# Tuning an antibody Fv against a bacterial DUF6984 protein

The target was a bacterial DUF6984 domain-containing protein, and the binder was an antibody Fv with a heavy chain (HC) and a light chain (LC). All structures and binding effects described here were computed, not measured.

Target sequence: MKNRRPTVQELSLIEFLVANAFVKIKDNWNGKLLVKPMSDGDMGSLCLCTDDRVSEEKRFFGKIASECKFVDKDGVVVIASLIIDTDGNLFELDIWKTNFEKLIEIPLTFEYLT

Starting design: VH: QVKLVESGGGVVQPGRSLRLSCEASGFTISSYIVHWVRQAPGKGLEWVAVINNIENNEYYADSVKGRFTISRDNSKNTVFMQMDSLRAEDTAVYYCHRSHGMNILGLDYWGQGTLVTVSS VL: DIQMTQSPSTLSASVGDRVTITCRASQFIGSQLAWYQQKPGKAPKLLIYKASFLQSGVPSRFSGSGSETHFTLTISSLQPDDVATYYCQEYGTLPRTFGQGTKVEIK

This is the structural model for those sequences.
Amino acid sequence: MKNRRPTVQELSLIEFLVANAFVKIKDNWNGKLLVKPMSDGDMGSLCLCTDDRVSEEKRFFGKIASECKFVDKDGVVVIASLIIDTDGNLFELDIWKTNFEKLIEIPLTFEYLT
Amino acid sequence: QVKLVESGGGVVQPGRSLRLSCEASGFTISSYIVHWVRQAPGKGLEWVAVINNIENNEYYADSVKGRFTISRDNSKNTVFMQMDSLRAEDTAVYYCHRSHGMNILGLDYWGQGTLVTVSS
Amino acid sequence: DIQMTQSPSTLSASVGDRVTITCRASQFIGSQLAWYQQKPGKAPKLLIYKASFLQSGVPSRFSGSGSETHFTLTISSLQPDDVATYYCQEYGTLPRTFGQGTKVEIK
Repeated sequence: MKNRRPTVQELSLIEFLVANAFVKIKDNWNGKLLVKPMSDGDMGSLCLCTDDRVSEEKRFFGKIASECKFVDKDGVVVIASLIIDTDGNLFELDIWKTNFEKLIEIPLTFEYLT
Repeated sequence: QVKLVESGGGVVQPGRSLRLSCEASGFTISSYIVHWVRQAPGKGLEWVAVINNIENNEYYADSVKGRFTISRDNSKNTVFMQMDSLRAEDTAVYYCHRSHGMNILGLDYWGQGTLVTVSS
Repeated sequence: DIQMTQSPSTLSASVGDRVTITCRASQFIGSQLAWYQQKPGKAPKLLIYKASFLQSGVPSRFSGSGSETHFTLTISSLQPDDVATYYCQEYGTLPRTFGQGTKVEIK
């Protein structure tokens, strides 16, 4: 799979998560963000990249920066977690549907997960 | 300091039951998905079951479905696995381990295991 | 369900040798592949996730490569501390599946 621009719905979710992050996210990511879908049974998880010149092998898991929940079209709760690397750059968006089935669609509204 | 401790293993006859516990310390188990993985003596690793930390949904390997039940008690910071109708092939060391979400292994942690022996 | 096939089952090599272990998935798994090290009597220890990402605290002589269905774990210069059994695991879907394991020995 090649990197692509995020969809409007993906970007909306990532923007919500960044706005609610417990840690500082490096600025100027929005216009540079590329994503690559993960092989997660179509739950919608993404690898996140803001600089094509940095090899993925040299990026390391830093921490979970924020989380939210939303309700899928079928009424099932879905959890999204934003991960940053050790340099503070967007690293991964982990999405998982709580009944372990595939995601139908990302909605327009999200709830902060405490 | 993060720690997971399994307990409740022992020797039982086929057809009997055991209940395993996985107790967390140094972190809040309600923030994590918890898996059970087992390893028969001299054999490889086999994934067994998972319970999520939202709505407590469960998923089981076919080899244990209908016989094992995973559950969570957040007030005790503990995940349990009730093992009913035990068979000789269930003999194994049982490990619990935590994950965050389905794809986040950077926070992975494993207990040291508890031995279950099912024999006549 | 996804089947994971490791080879070889047992590998004997000298200190300093380059060691390669392979893992094949029965279906496309992208990069959702982990490698674990297990020493006798111990719990598995995560070495690599997402096929090539080195876990914190793991020596840099360990590396992973591959995608889709074919993956390799490489130890660039085998050390005595690396004597262990190594397992691959797909983790992107349920049920999660481990390979059968590769026992690495020093001759």

Numbering is sequential along each chain. Binder residues are marked HC or LC, and unmarked residues belong to the target.

In the starting model, CDR-H3 lay across the target's strands. HC Asn103 hydrogen-bonded to Ser45 and Asp94, HC His100 hydrogen-bonded to Glu67, and HC Ile104 and HC Leu107 rested on Phe61. CDR-H2 covered Trp96, Thr98 and Phe100. The light chain met the loop at Met38 and Ser39, reached Phe100 through LC Leu94, and paired LC Lys50 with Glu92. Each trial altered the current lead, initially this design, and was compared with it.

## Trial 1: HC Asn57Thr and HC Tyr59His

The variant combining HC Asn57Thr and HC Tyr59His was predicted to bind more weakly than the current lead and was dropped. In CDR-H2, HC Asn57 had hydrogen-bonded to the Thr98 backbone, while HC Tyr59 had leaned on Phe100. The variant could not be placed reliably, so its contacts were unknown. A branched threonine or a smaller, more polar ring might have disturbed this patch, but their effects could not be separated.

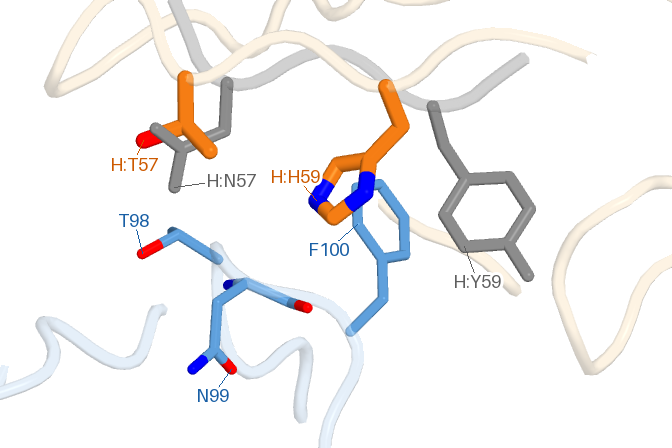
HC Asn57Thr and HC Tyr59His near Thr98 and Phe100, with old side chains in gray, new ones in orange and target residues in blue. Throughout, dashed lines are the polar contacts of just the one model drawn; the description keeps to bonds found in a majority of the models.

## Trial 2: LC Gly30Arg

LC Gly30Arg probably left the binder holding the target far less tightly, according to the prediction, and was discarded. The CDR-L1 glycine had only grazed Ser39, and no dependable pose emerged with arginine. A large side chain may have been hard to accommodate so near the target loop, or CDR-L1 may have needed glycine's backbone freedom.

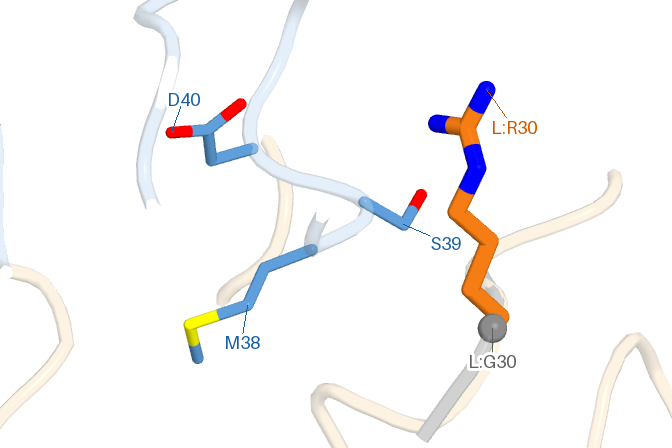
LC Gly30Arg beside Met38, Ser39 and Asp40, with the variant laid onto the earlier design's pose.

## Trial 3: HC Ile54Met

Against the current lead, HC Ile54Met came out far weaker in predicted binding and was rejected. The CDR-H2 isoleucine had nestled against Ile79, Trp96 and Thr98. With methionine, the binding position was uncertain. Both residues are hydrophobic, so isoleucine's compact, branched shape may have mattered.

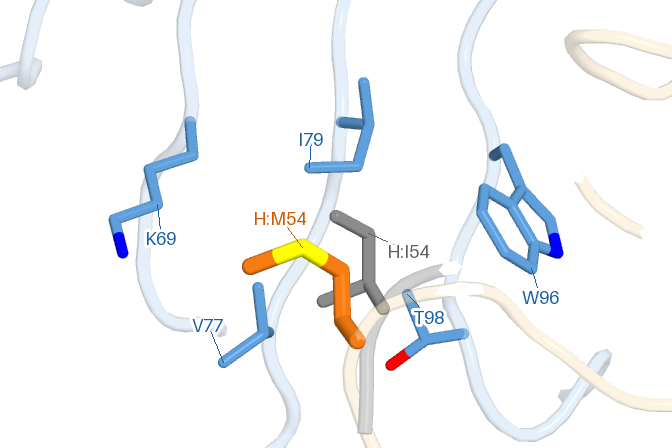
HC Ile54Met near Ile79, Trp96 and Thr98.

## Trial 4: LC Leu94Trp

The computed effect of LC Leu94Trp on binding was favorable, and the variant became the current lead. This CDR-L3 position touched Phe100 before and after, but the broad indole ring plausibly offered a better surface for the target's aromatic ring.

Heavy-chain contacts also moved. HC Glu55 reached Val77 and Thr98, and HC Met102 met Asp40, while HC Ile54 lost Trp96 and Thr98. The benefit may therefore have extended beyond the ring itself.

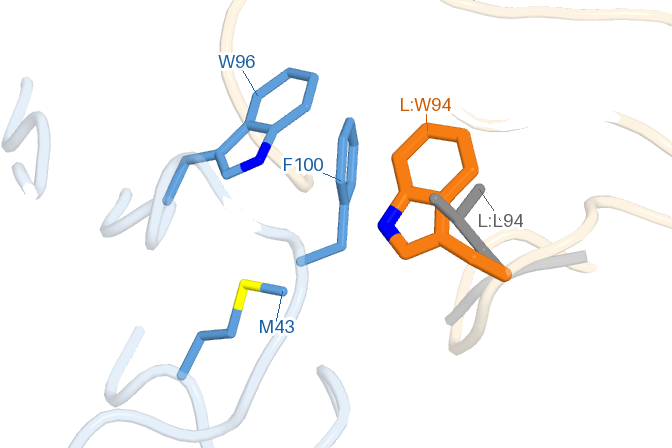
LC Leu94Trp with Met43, Trp96 and Phe100.

## Trial 5: LC Phe53Arg

With LC Phe53Arg, the binder was predicted to grip the target more tightly, and this change joined LC Trp94 in the current lead. The CDR-L2 phenylalanine had lain against Glu56 and Phe91. Arginine kept both contacts, added Glu57 and Phe60, and hydrogen-bonded to the backbone of Glu56 and Arg59. It likely suited this acidic loop because its long stem could pack while its positive tip donated hydrogen bonds, which phenylalanine cannot do.

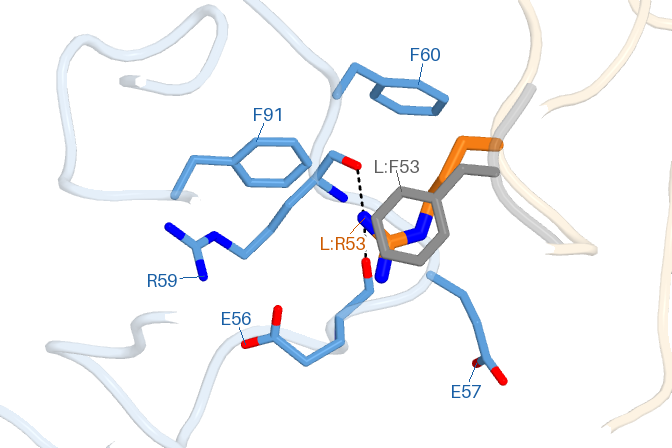
LC Phe53Arg among Glu56, Glu57, Arg59, Phe60 and Phe91.

## Trial 6: LC Phe28Tyr and LC Gly30Arg

Placed in the current lead, LC Phe28Tyr and LC Gly30Arg shifted predicted binding sharply for the worse, and neither was kept. Both lay in CDR-L1, where LC position 28 had no stable target contact with either ring. Replacing the glycine that had skimmed Ser39, LC Arg30 touched Ser39 and Gly41 and formed a salt bridge with Asp42.

Across the interface, however, HC Val50 left Phe100, HC Glu55 left Val77, and HC Asn52 lost its bond to the Thr98 backbone. The arginine was the likelier cause, having also fared badly alone. An attractive local salt bridge did not ensure a better complex.

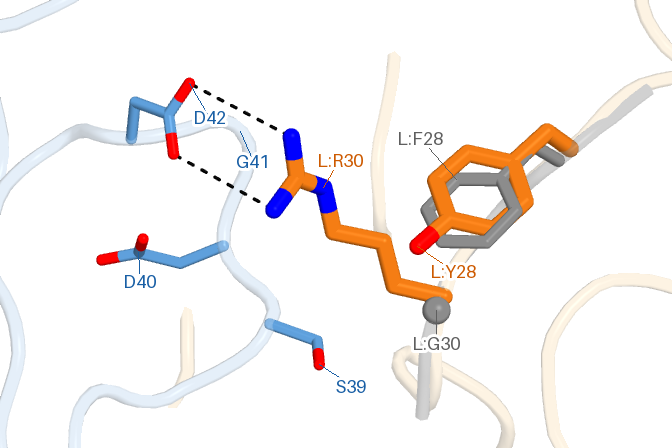
LC Gly30Arg and LC Phe28Tyr near Ser39, Gly41 and Asp42, with the old binder laid onto the new pose.

## Trial 7: HC Asn57Ser and LC Thr93Glu

For the variant carrying HC Asn57Ser and LC Thr93Glu, modelled binding was stronger than that of the current lead, so both changes were carried forward. By this stage, HC Asn57 had merely rested on Thr98 and Phe100. Serine gave up Phe100 but restored a hydrogen bond to the Thr98 backbone. LC position 93, in CDR-L3, made no lasting target contact before or after.

Nearby, HC Ile54 gained Leu113, and HC Asn52 lost its own bond to Thr98. The small hydroxyl side chain may have fitted well here, but neither change could be credited alone.

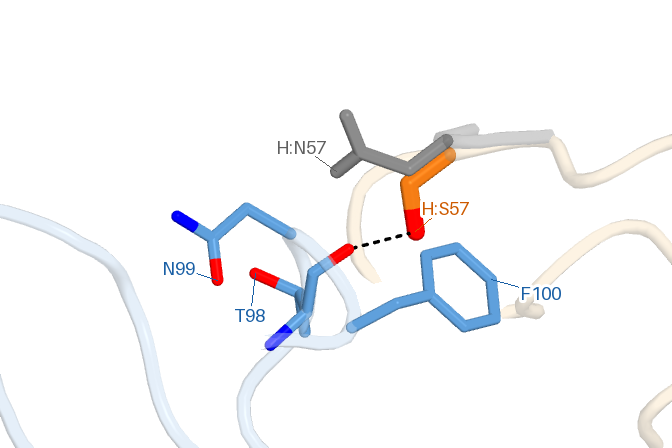
HC Asn57Ser beside Thr98, Asn99 and Phe100.

## Trial 8: LC Phe28Tyr and LC Gln32Met

Together, LC Phe28Tyr and LC Gln32Met were expected to leave the binder much more loosely attached, and both were discarded. In the current lead, both original CDR-L1 residues had pressed against Ser39, whereas their replacements only brushed it. LC Tyr49 also lost its packing and backbone hydrogen bond with Phe61, and HC Ile54 lost Leu113. A poorer fit at Ser39 may have unsettled the wider interface, though either change could have been responsible.

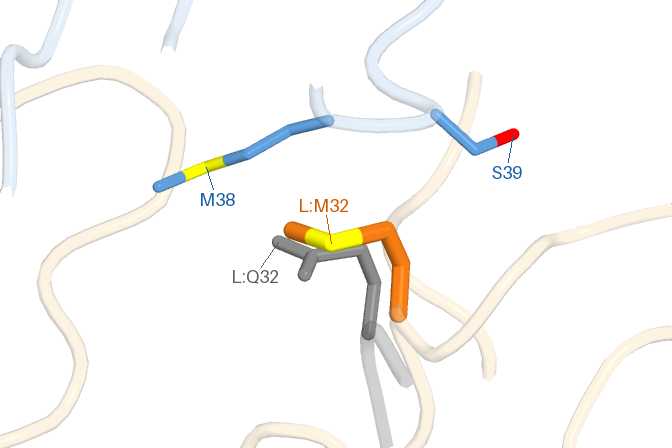
LC Gln32Met next to Met38 and Ser39.

## Trial 9: LC Lys50Glu

Compared with the current lead, LC Lys50Glu was far weaker in computed binding and was not retained. The CDR-L2 lysine had formed a salt bridge with Glu92. Glutamate touched Met38 instead, and the binder shifted, gaining CDR-L1 contacts at Ser39 and Asp40 but losing CDR-H2 contacts at Val77, Thr98 and Phe100. The charge reversal probably turned attraction to Glu92 into repulsion.

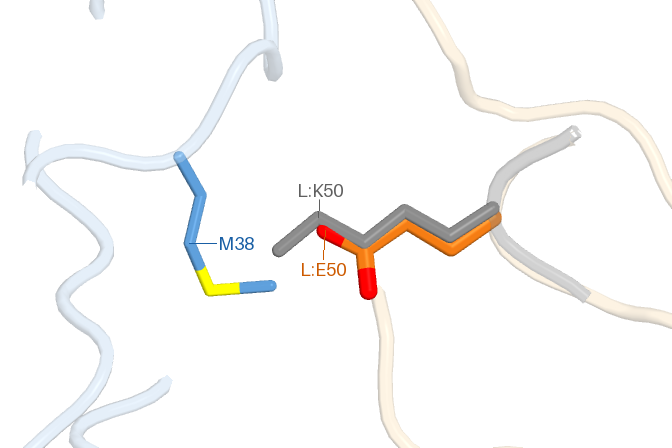
LC Lys50Glu near Met38, with the old binder laid onto the new pose.

## Trial 10: HC Gly101Leu

The predicted effect of HC Gly101Leu on binding was strongly detrimental, and the current lead stood. This CDR-H3 glycine had lightly touched Asp94 and Trp96, and the leucine variant yielded no trustworthy pose. Those light contacts may have marked a spot with no room for a side chain, or leucine may have distorted the loop.

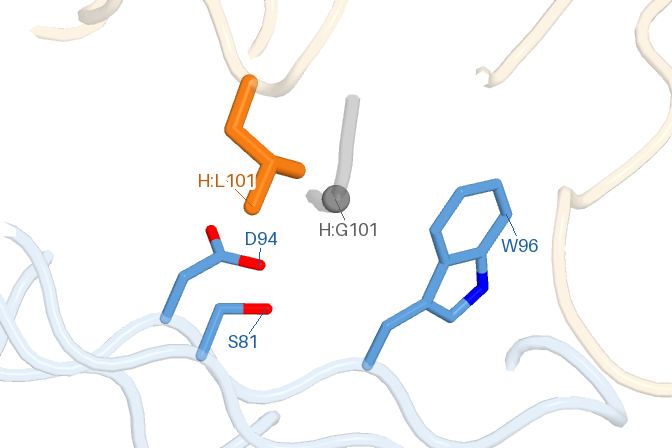
HC Gly101Leu near Ser81, Asp94 and Trp96, with the variant laid onto the earlier design's pose.

## Trial 11: LC Leu54Met

With LC Leu54Met, modelled binding became far looser, and the change was set aside. Both side chains at this CDR-L2 position only skimmed Phe60, so direct contacts did not explain the loss. The neighboring LC Arg53, however, traded Glu57 and its Glu56 backbone bond for Phe91 and a salt bridge with Glu92, while LC Tyr49 lost its packing on Phe61. Leucine may have helped hold the loop in shape.

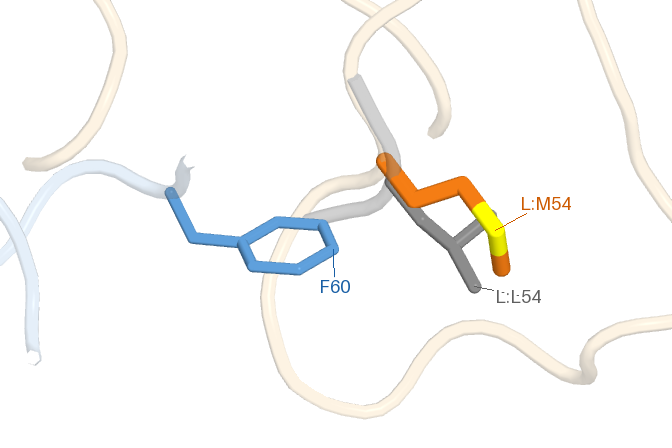
LC Leu54Met beside Phe60.

## Trial 12: LC Arg53Thr

Introducing LC Arg53Thr into the current lead greatly weakened predicted binding, so arginine stayed. Threonine retained the Phe60 contact but lost Glu57 and the backbone bonds to Glu56 and Arg59. Since arginine had also outperformed phenylalanine, the site seemed to reward reach combined with a charged, hydrogen-bonding tip.

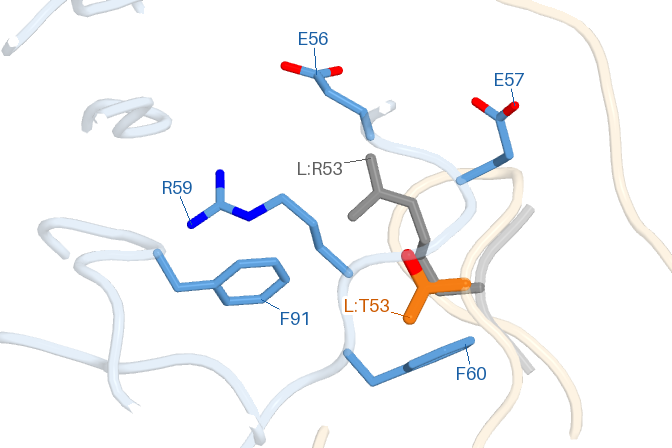
LC Arg53Thr among Glu56, Glu57, Arg59 and Phe60.

## Trial 13: HC Asn103His

The HC Asn103His variant showed weaker computed binding than the current lead and was dropped. In CDR-H3, histidine kept the Met38 contact and the main-chain bond to Asp94, and it touched Asp40, which HC Met102 lost. However, asparagine's side-chain hydrogen bonds to Ser45 and Asp94 disappeared. The bulkier ring apparently could not reproduce the amide's geometry.

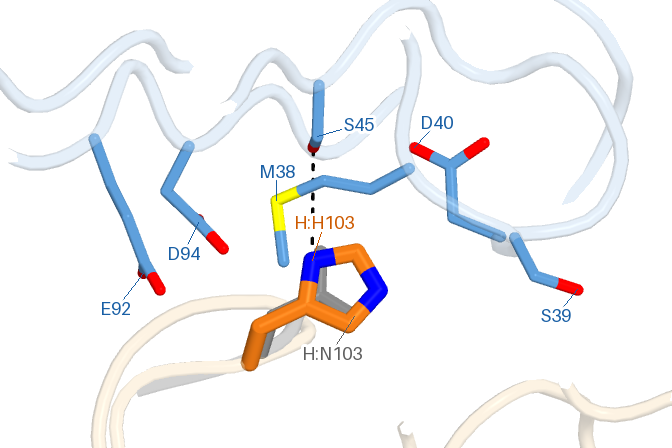
HC Asn103His near Met38, Asp40, Ser45 and Asp94.

## Trial 14: HC Met102Tyr

HC Met102Tyr was predicted to leave the binder holding the target less tightly and was not adopted. The CDR-H3 methionine had touched Asp40 and Met43 while its backbone hydrogen-bonded to Asp94. Tyrosine kept Met43 and gained Trp96, but lost Asp40 and that bond. The rigid ring may have nudged the loop away from a position that flexible methionine allowed.

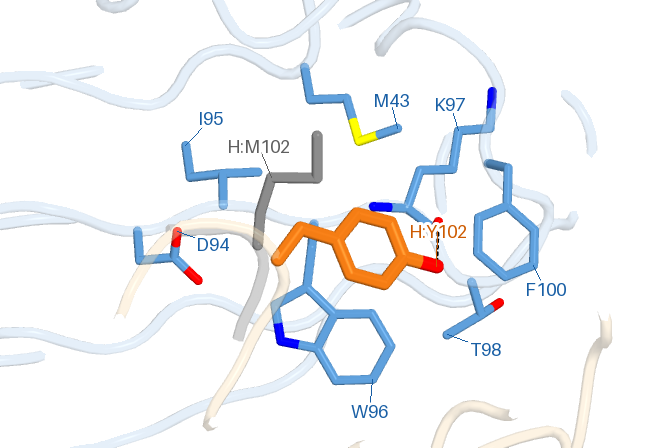
HC Met102Tyr near Met43, Asp94 and Trp96.

## The final design

The best design came from trial 7 and carried HC Asn57Ser, LC Phe53Arg, LC Thr93Glu and LC Leu94Trp. It was predicted to bind far better than the starting design, with a confidently modelled interface.

Final design: VH: QVKLVESGGGVVQPGRSLRLSCEASGFTISSYIVHWVRQAPGKGLEWVAVINNIENSEYYADSVKGRFTISRDNSKNTVFMQMDSLRAEDTAVYYCHRSHGMNILGLDYWGQGTLVTVSS VL: DIQMTQSPSTLSASVGDRVTITCRASQFIGSQLAWYQQKPGKAPKLLIYKASRLQSGVPSRFSGSGSETHFTLTISSLQPDDVATYYCQEYGEWPRTFGQGTKVEIK

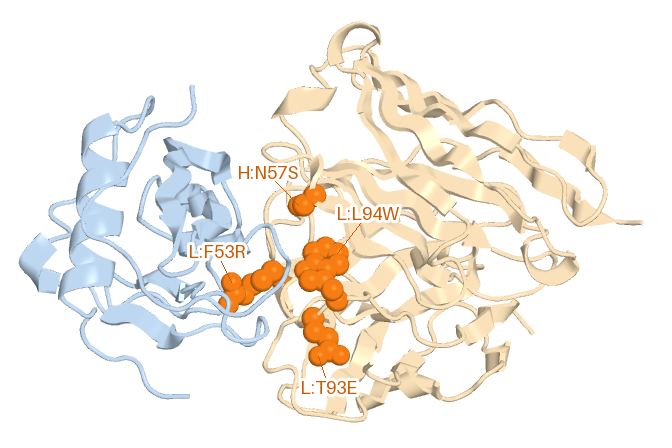
The whole final complex, with the target in pale blue, the binder in pale orange and side chains that differ from the start as orange spheres.

## What this target wants from a binder

The predictions favored a CDR-H3 fitted closely around Asp94, with glycine at HC 101, flexible methionine at HC 102 and an amide at HC 103 bonding to Ser45 and Asp94. HC His100 at Glu67, and HC Ile104 and HC Leu107 on Phe61, completed this core, although they were never varied.

Around Trp96 and Phe100, the models preferred a large aromatic ring, with LC Trp94 touching both in the final design. Nearby, they favored branched HC Ile54 against Ile79. HC Ser57 bonded to the Thr98 backbone, though it was only tried alongside LC Glu93. On the acidic side, they favored positive CDR-L2 residues: LC Lys50 for Glu92 and LC Arg53 for the backbone of Glu56 and Arg59.

The predictions argued against a negative charge facing Glu92, bulky replacements for LC Gly30 or HC Gly101, and rings at HC 102 or HC 103. They also called for caution in CDR-L1 near Ser39, and with seemingly mild methionine swaps at HC Ile54 and LC Leu54. New contacts often failed to pay when established ones were lost.